# Shaping a minibinder against a DUF2141 protein

The starting design is a helical minibinder of 74 residues, set with its first and third helices against a loop-rich face of a DUF2141 domain-containing protein from Flavobacteriia. Every structure and outcome here is predicted, and no binding was measured.

Target: MRTLAIIFALFITGFTSNAQETAKDTTGTISVEILNVTSDNGKMVYGIYTQESFMKKPVFSKNAKIENGKSVVTFTDVPKGEYAVICFHDKNDNDKMDFETNGMPQEDYGVSNNKLNPFGPPVWNDGKFTFDGHEKVITIRL

Starting design: SEELLREYRRQVREFFREFFEDNERRIRELSPEERRRMAEEYVELIEKIEESEDLKEIMRLWWRQFMKFIRMLQ

A model of the two together, with the target as the first chain:
């Protein structure tokens, strides 16, 4: 009875270790920092996007204050997957990226990988990254 | 310069080709009428950027059309 229980426990531990190892890659933490905000007025708005949601409604969104030209935000419980981050400086505190009447954005914005298109809108393939479900820190420049 | 204008126009076309690929599933979910409107607006954009000799105007047309399509696909 005790010897069989020991063998059974070792088998279960080995099996559950393998299953738990694969399951542990499901959610994690993404932190985003901006070190070059031009003023402390207003706030930073951060969005995490998938390919399908890109530039539409973000799958995760947070606001963060600006202190001494810097802003930092942390997203917890993010599933592993492929994402892009877009952030903008909401200078007038209205929770929207403002546009000129001609359609051009009025506010500073940034994208993950810092491959901002200087002439046109952001591109999913330039901003995308793979998140492994553990921890990732992204520095974005405006 | 004429070469820079040609490069911007090429970048606009490449951008929307990639955009349509990235949103293929959502575009298939549009009605036939909505897809026709999207195609017509894209043709109009291409005509306008071919006629324009102003890079800033091309950038404005590019952004404006992108945001219109984003709203259609929401």
């Amino acid at each position: 009875m005790r010897t069989l229980a020991i063998i059974f426990a070792l088998f279960i531990t080995g099996f559950t270790s393998n299953a738990q190892e694969t399951a542990k890659d499901t959610t994690g933490t993404i932190s985003v920092e901006i070190l070059n905000v031009t003023s402390d007025n207003g706030k930073m708005v951060y969005g995490i996007y998938t390919q399908e949601s890109f530039m539409k409604k973000p799958v995760f969104s947070k606001n963060a204050k600006i202190e001494n030209g810097k802003s930092v935000v942390t997203f917890t419980d993010v599933p592993k997957g492929e994402y892009a981050v877009i952030c903008f400086h909401d200078k007038n505190d209205n929770d929207k990226m403002d546009f000129e009447t001609n359609g051009m954005p009025q506010e500073d914005y940034g994208v993950s990988n810092n491959k901002l298109n200087p002439f046109g809108p952001p591109v999913w393939n330039d901003g995308k990254f793979t998140f492994d479900g553990h921890e990732k820190v992204i520095t974005i420049r405006l | 310069s004429e070469e820079l204008l040609r490069e911007y126009r090429r970048q606009v076309r490449e951008f929307f080709r990639e955009f349509f690929e990235d949103n293929e599933r959502r575009i298939r979910e549009l009605s036939p009428e909505e897809r026709r409107r999207m195609a017509e607006e894209y043709v109009e954009l291409i005509e306008k950027i071919e006629e324009s000799e102003d890079l800033k105007e091309i950038m404005r047309l590019w952004w404006r059309q992108f945001m219109k399509f984003i709203r259609m696909l929401q």

The binder's Phe15, Trp62, Trp63 and Phe66 gather around the target's Pro121, while its Asn23 and Arg25 reach the target's Lys56 and Glu52. Below, mutated residues belong to the binder and the partners they touch to the target.

## Step 1

Q: Asp22 touches Gln51 with a backbone hydrogen bond, and Ile70 packs against Met55 and Lys56. What do D22Q and I70L do?

A: Predicted affinity falls sharply. Leu70 keeps both partners, while Gln22 leaves Gln51 for Trp124. The lost hydrogen bond or leucine's different branching could be responsible.

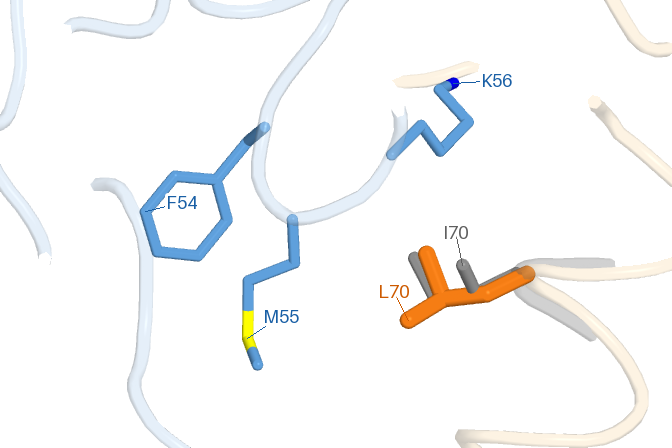
I70L beside target Met55 and Lys56, with the old side chain gray, the new one orange and target residues blue. Throughout, dashed lines are the polar contacts of just the one model drawn; some don't hold up in repeat predictions, and the text doesn't count them.

## Step 2

Q: Glu18 hydrogen-bonds to Asn125, and Asp22 to Gln51. How do E18Y and D22N fare?

A: Computed binding goes down a long way. Tyr18 still bonds to Asn125 and adds Val123, and Asn22 bonds to Gln51, so the contacts leave the drop unexplained.

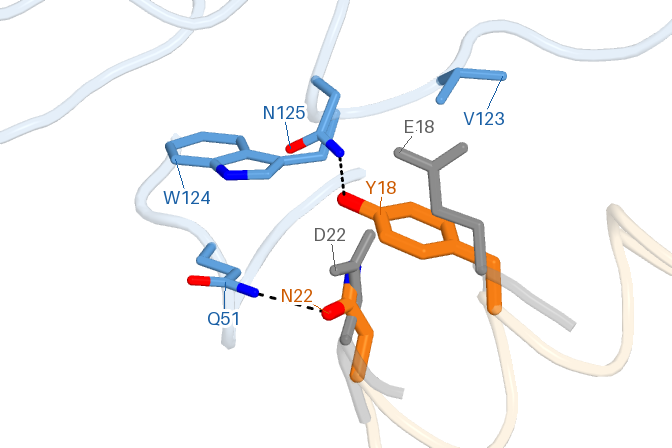
D22N and E18Y with target Gln51, Val123, Trp124 and Asn125.

## Step 3

Q: Asp22 meets Gln51, and Trp62 covers Phe119, Gly120 and Pro121. What follows from D22M and W62Q?

A: Predicted affinity rises, making this the best design so far. Met22 lies against Gln51 and Trp124. Gln62 keeps Pro121 and hydrogen-bonds to the Phe119 backbone. The binder's Glu7 and Gln11 reach Phe119 as Met59 leaves it, and Glu18 loses its bond to Asn125. Nonpolar packing at 22 and a polar partner for the loop backbone may both help.

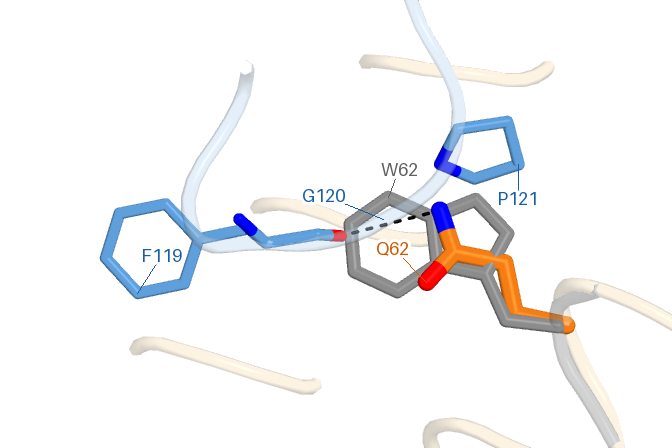
W62Q by target Phe119, Gly120 and Pro121, with the old binder overlaid on the new pose.

## Step 4

Q: Met22 rests on Gln51 and Trp124, and Ile70 on Met55 and Lys56. What about M22T and I70E?

A: The variant is expected to be a much weaker binder, and it has no reliable placement. Both mutations remove nonpolar surface, and a charge beside Met55 may be costly.

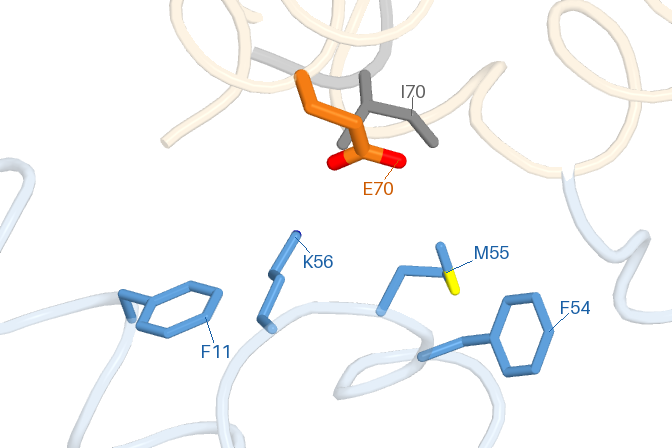
I70E near target Phe54, Met55 and Lys56.

## Step 5

Q: Asn23 hydrogen-bonds to Lys56, and Phe66 contacts Met55 and Pro121. What happens with N23Y and F66Y?

A: Predicted affinity falls steeply. Tyr66 keeps its partners and bonds to the Pro122 backbone, but Tyr23 trades Lys56 for Gln51. The binder shifts, losing Met67's contact with Phe99 and Ile70's with Met55. The added bulk may disturb the fit.

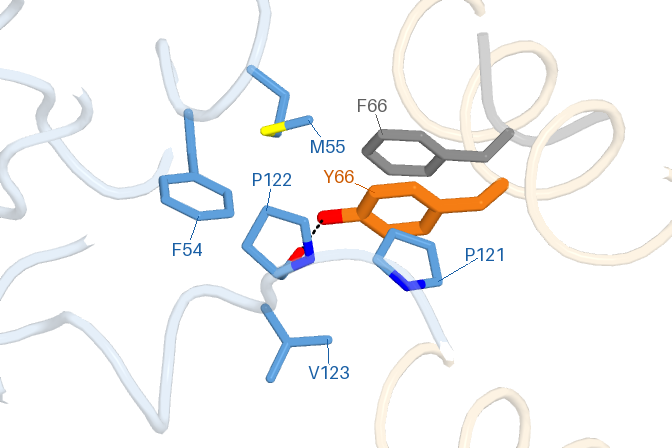
F66Y among target Met55, Pro121 and Pro122.

## Step 6

Q: Arg25 forms a salt bridge with Glu52, and Leu73 leans on Lys56. Where do R25Y and L73N lead?

A: Computed binding goes far down, and the binder's position becomes uncertain. Tyrosine cannot replace the positive charge facing Glu52, which may matter, though Leu73's packing could too.

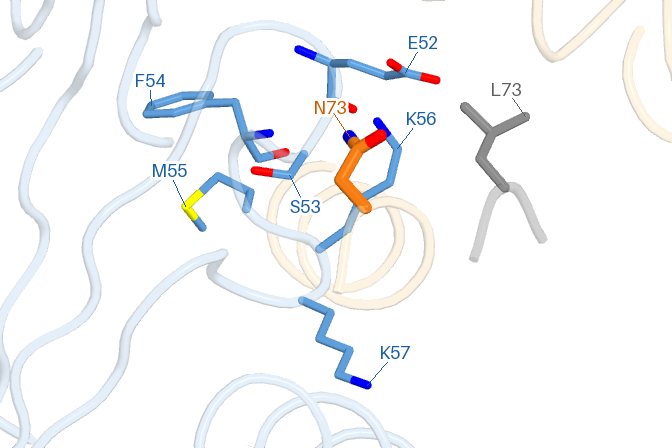
L73N near target Lys56, with the variant overlaid on the earlier pose.

## Step 7

Q: Trp63 touches Phe99, Met104, Pro105, Tyr109 and the Gly120 to Pro122 stretch, while Phe66 meets Met55 and Pro121. What is the effect of W63R and F66K?

A: A far weaker binder is expected, with no trustworthy pose. Charged side chains are probably poor substitutes for aromatic rings in this largely nonpolar patch.

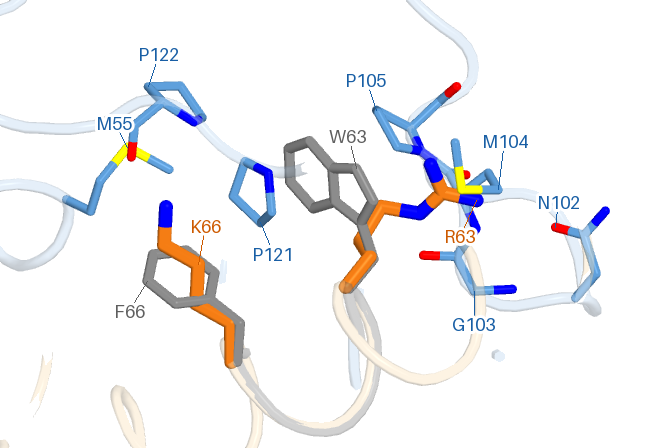
W63R and F66K near target Met55, Met104 and Pro121, overlaid on the earlier pose.

## Step 8

Q: Tyr8 lies against Phe119, and Phe66 against Met55 and Pro121. How do Y8Q and F66Y work out?

A: Computed binding goes up, and both mutations carry forward. Gln8 touches Phe119 and hydrogen-bonds to its backbone, while Tyr66 retains both partners. As the pose shifts, the binder's Gln62 gives up its Phe119 bond and Met59 regains that residue. Gln8 may be better placed for the bond. Tyr66 is evidently acceptable here, which casts suspicion on Tyr23 in step 5.

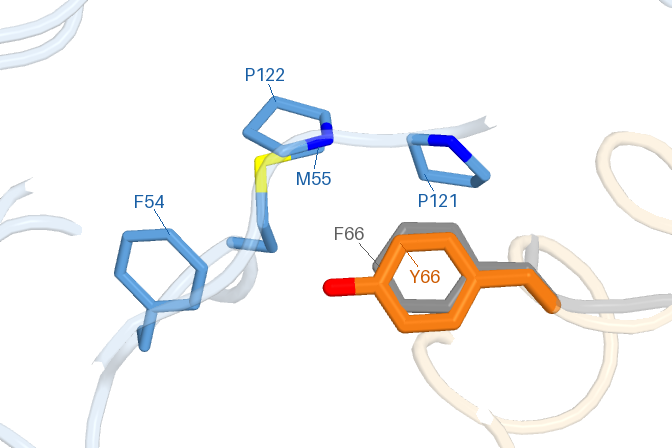
F66Y with target Phe54, Met55, Pro121 and Pro122.

## Step 9

Q: Gln11 now has no consistent partner, and Arg26 sits near the similarly charged Lys56. What do Q11R and R26S bring?

A: Predicted affinity rises, and this becomes the best design so far. Arg11 packs against Phe119, and Ser26 hydrogen-bonds to Lys56. The binder's Gln74 gains a bond to the Lys56 backbone, though Gln8 and Leu73 lose packing. Relieved repulsion and the new Phe119 contact are both plausible causes.

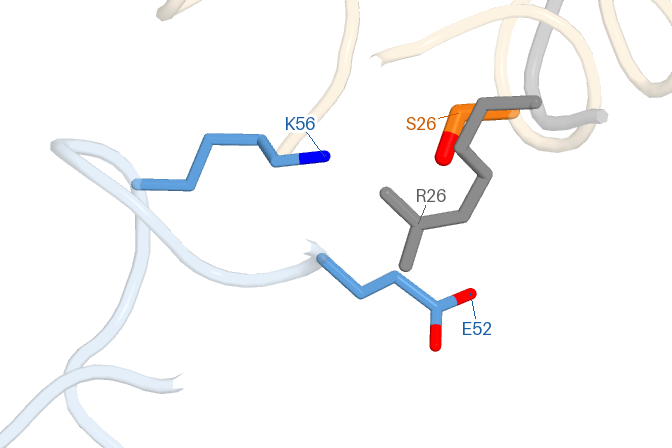
R26S near target Glu52 and Lys56.

## Step 10

Q: Arg11 contacts Phe119, and Gln74 touches Lys56 and bonds to its backbone. What comes of R11F and Q74R?

A: This is expected to be a weaker binder. Yet Phe11 still meets Phe119, and Arg74 bonds to the backbones of both Met55 and Lys56. The contacts give no clear reason, although Arg74 does bring positive charge near Lys56.

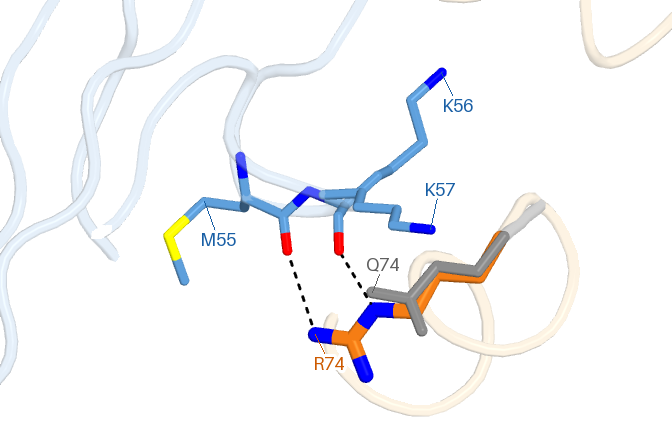
Q74R beside target Met55, Lys56 and Lys57.

## Step 11

Q: Met59 spans Met104, Phe119 and Gly120, and Arg64 hydrogen-bonds to the Thr101 backbone. What do M59I and R64G do?

A: Predicted affinity holds about level, and neither mutation is kept. Ile59 retains only Phe119, and Gly64 just grazes Asn102 and Gly103. The lost contacts apparently contribute little.

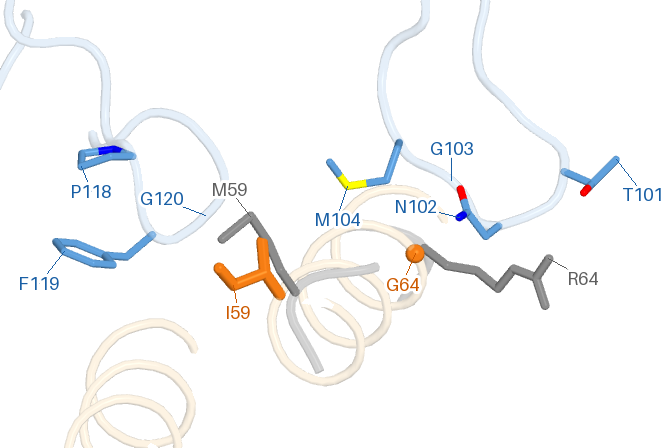
M59I and R64G with target Thr101, Met104 and Phe119.

## Step 12

Q: Asn23 bonds to Lys56, and Arg64 to the Thr101 backbone. How do N23A and R64V fare?

A: Computed binding goes down. Ala23 has no lasting contact, and Val64 rests on Gly103. Since step 11 tolerates losing Arg64, the missing Lys56 bond is the likelier cause, though valine may contribute.

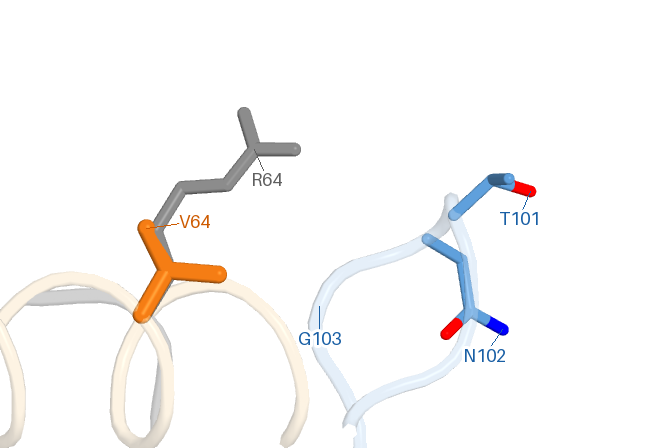
R64V beside target Thr101, Asn102 and Gly103.

## Step 13

Q: Phe15 packs against Pro121 and Val123, and Ser26 bonds to Lys56. What follows from F15D and S26E?

A: Predicted affinity falls heavily. Asp15 abandons both partners for a hydrogen bond to Asn117, Glu26 lands near the negative Glu52, and the binder's Gln74 loses its backbone bond. Lost nonpolar packing and charge repulsion probably both count.

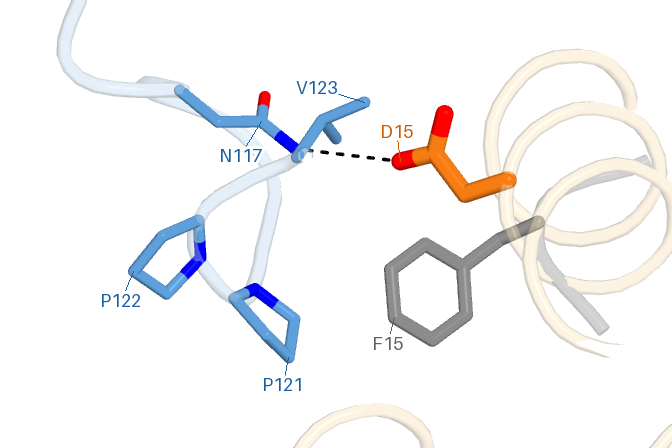
F15D with target Asn117, Pro121 and Val123.

## Step 14

Q: Asn23 bonds to Lys56, and Gln62 touches Pro121. What happens with N23W and Q62Y?

A: The design is expected to be a much weaker binder. Trp23 spreads over Glu52, Phe54 and Lys56, and Tyr62 over Phe119, Gly120 and Pro121. The binder's Asn23 and Gln74 bonds to Lys56 are gone, however, and the larger rings seemingly cannot compensate.

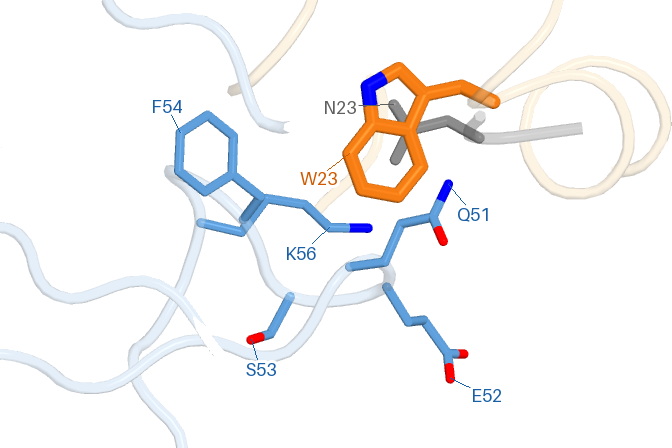
N23W against target Glu52, Phe54 and Lys56.

## Step 15

Q: Arg25 pairs with Glu52, and Trp63 reaches across the patch from Phe99 to Pro122. What about R25N and W63L?

A: Computed binding goes down sharply. Asn25 finds no stable partner, Leu63 reaches only Phe99 and Pro121, and the binder's Arg60 loses Met104. Leucine looks too small for this site, but the broken salt bridge may share the blame.

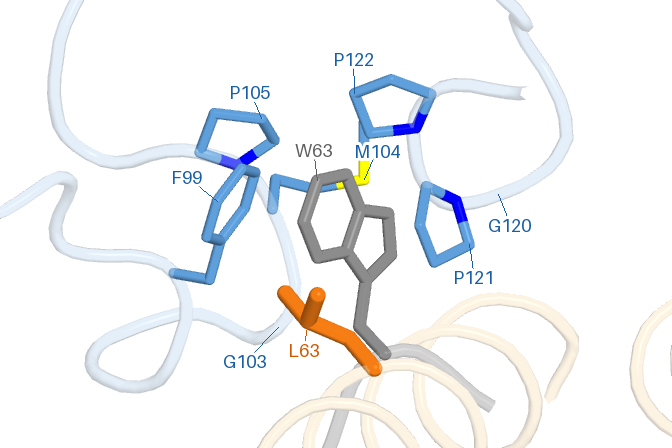
W63L among target Phe99, Met104, Pro105 and Pro121.

## Step 16

Q: Arg60 lies on Asn102 and Met104, and Gln62 on Pro121. Where do R60V and Q62N lead?

A: Predicted affinity is essentially unchanged, so the best design so far stands. Val60 and Asn62 keep the same partners, suggesting that shorter side chains suffice.

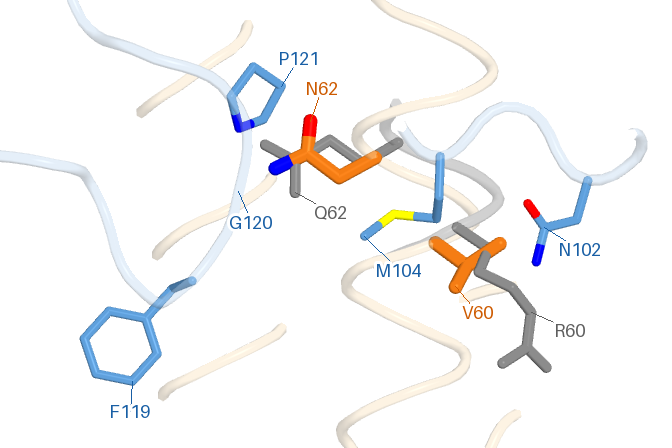
R60V and Q62N with target Asn102, Met104 and Pro121.

## What this target wants

The best design overall comes from step 9 and carries Y8Q, Q11R, D22M, R26S, W62Q and F66Y. Its interface is confidently modelled, and its predicted affinity is far above that of the start.

Final design: SEELLREQRRRVREFFREFFEMNERSIRELSPEERRRMAEEYVELIEKIEESEDLKEIMRLQWRQYMKFIRMLQ

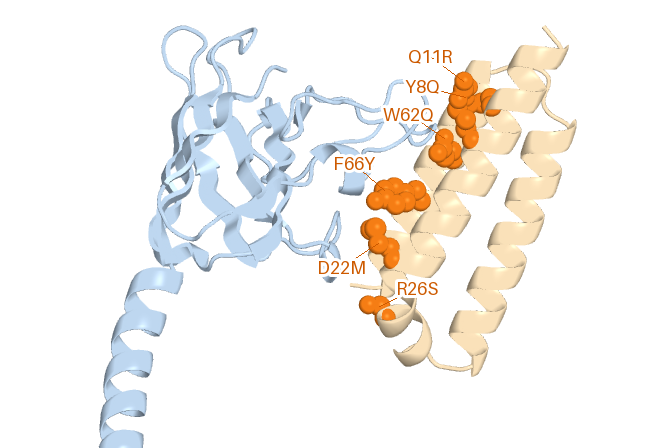
The final complex, with the target pale blue, the binder pale orange and mutated side chains as orange spheres.

Because mutations come in pairs, individual roles remain inferences. The predictions favor a nonpolar center on the binder: Trp63 across the target's Phe99, Met104 and prolines, Phe15 on Pro121 and Val123, and an aromatic ring at 66 with Ile70 on Met55. Nearby, they favor Met22 against Trp124, Gln8 and Arg11 at Phe119, and a modest polar side chain at 62.

At the rim, they favor Arg25 opposite the target's Glu52, with neutral hydrogen-bonding residues at 23, 26 and 74 around its Lys56. Binder positions 59, 60 and 64 appear more forgiving. The predictions discourage charges in the nonpolar center, a smaller residue at 63, bulky rings at 23, and like charges beside Glu52 or Lys56.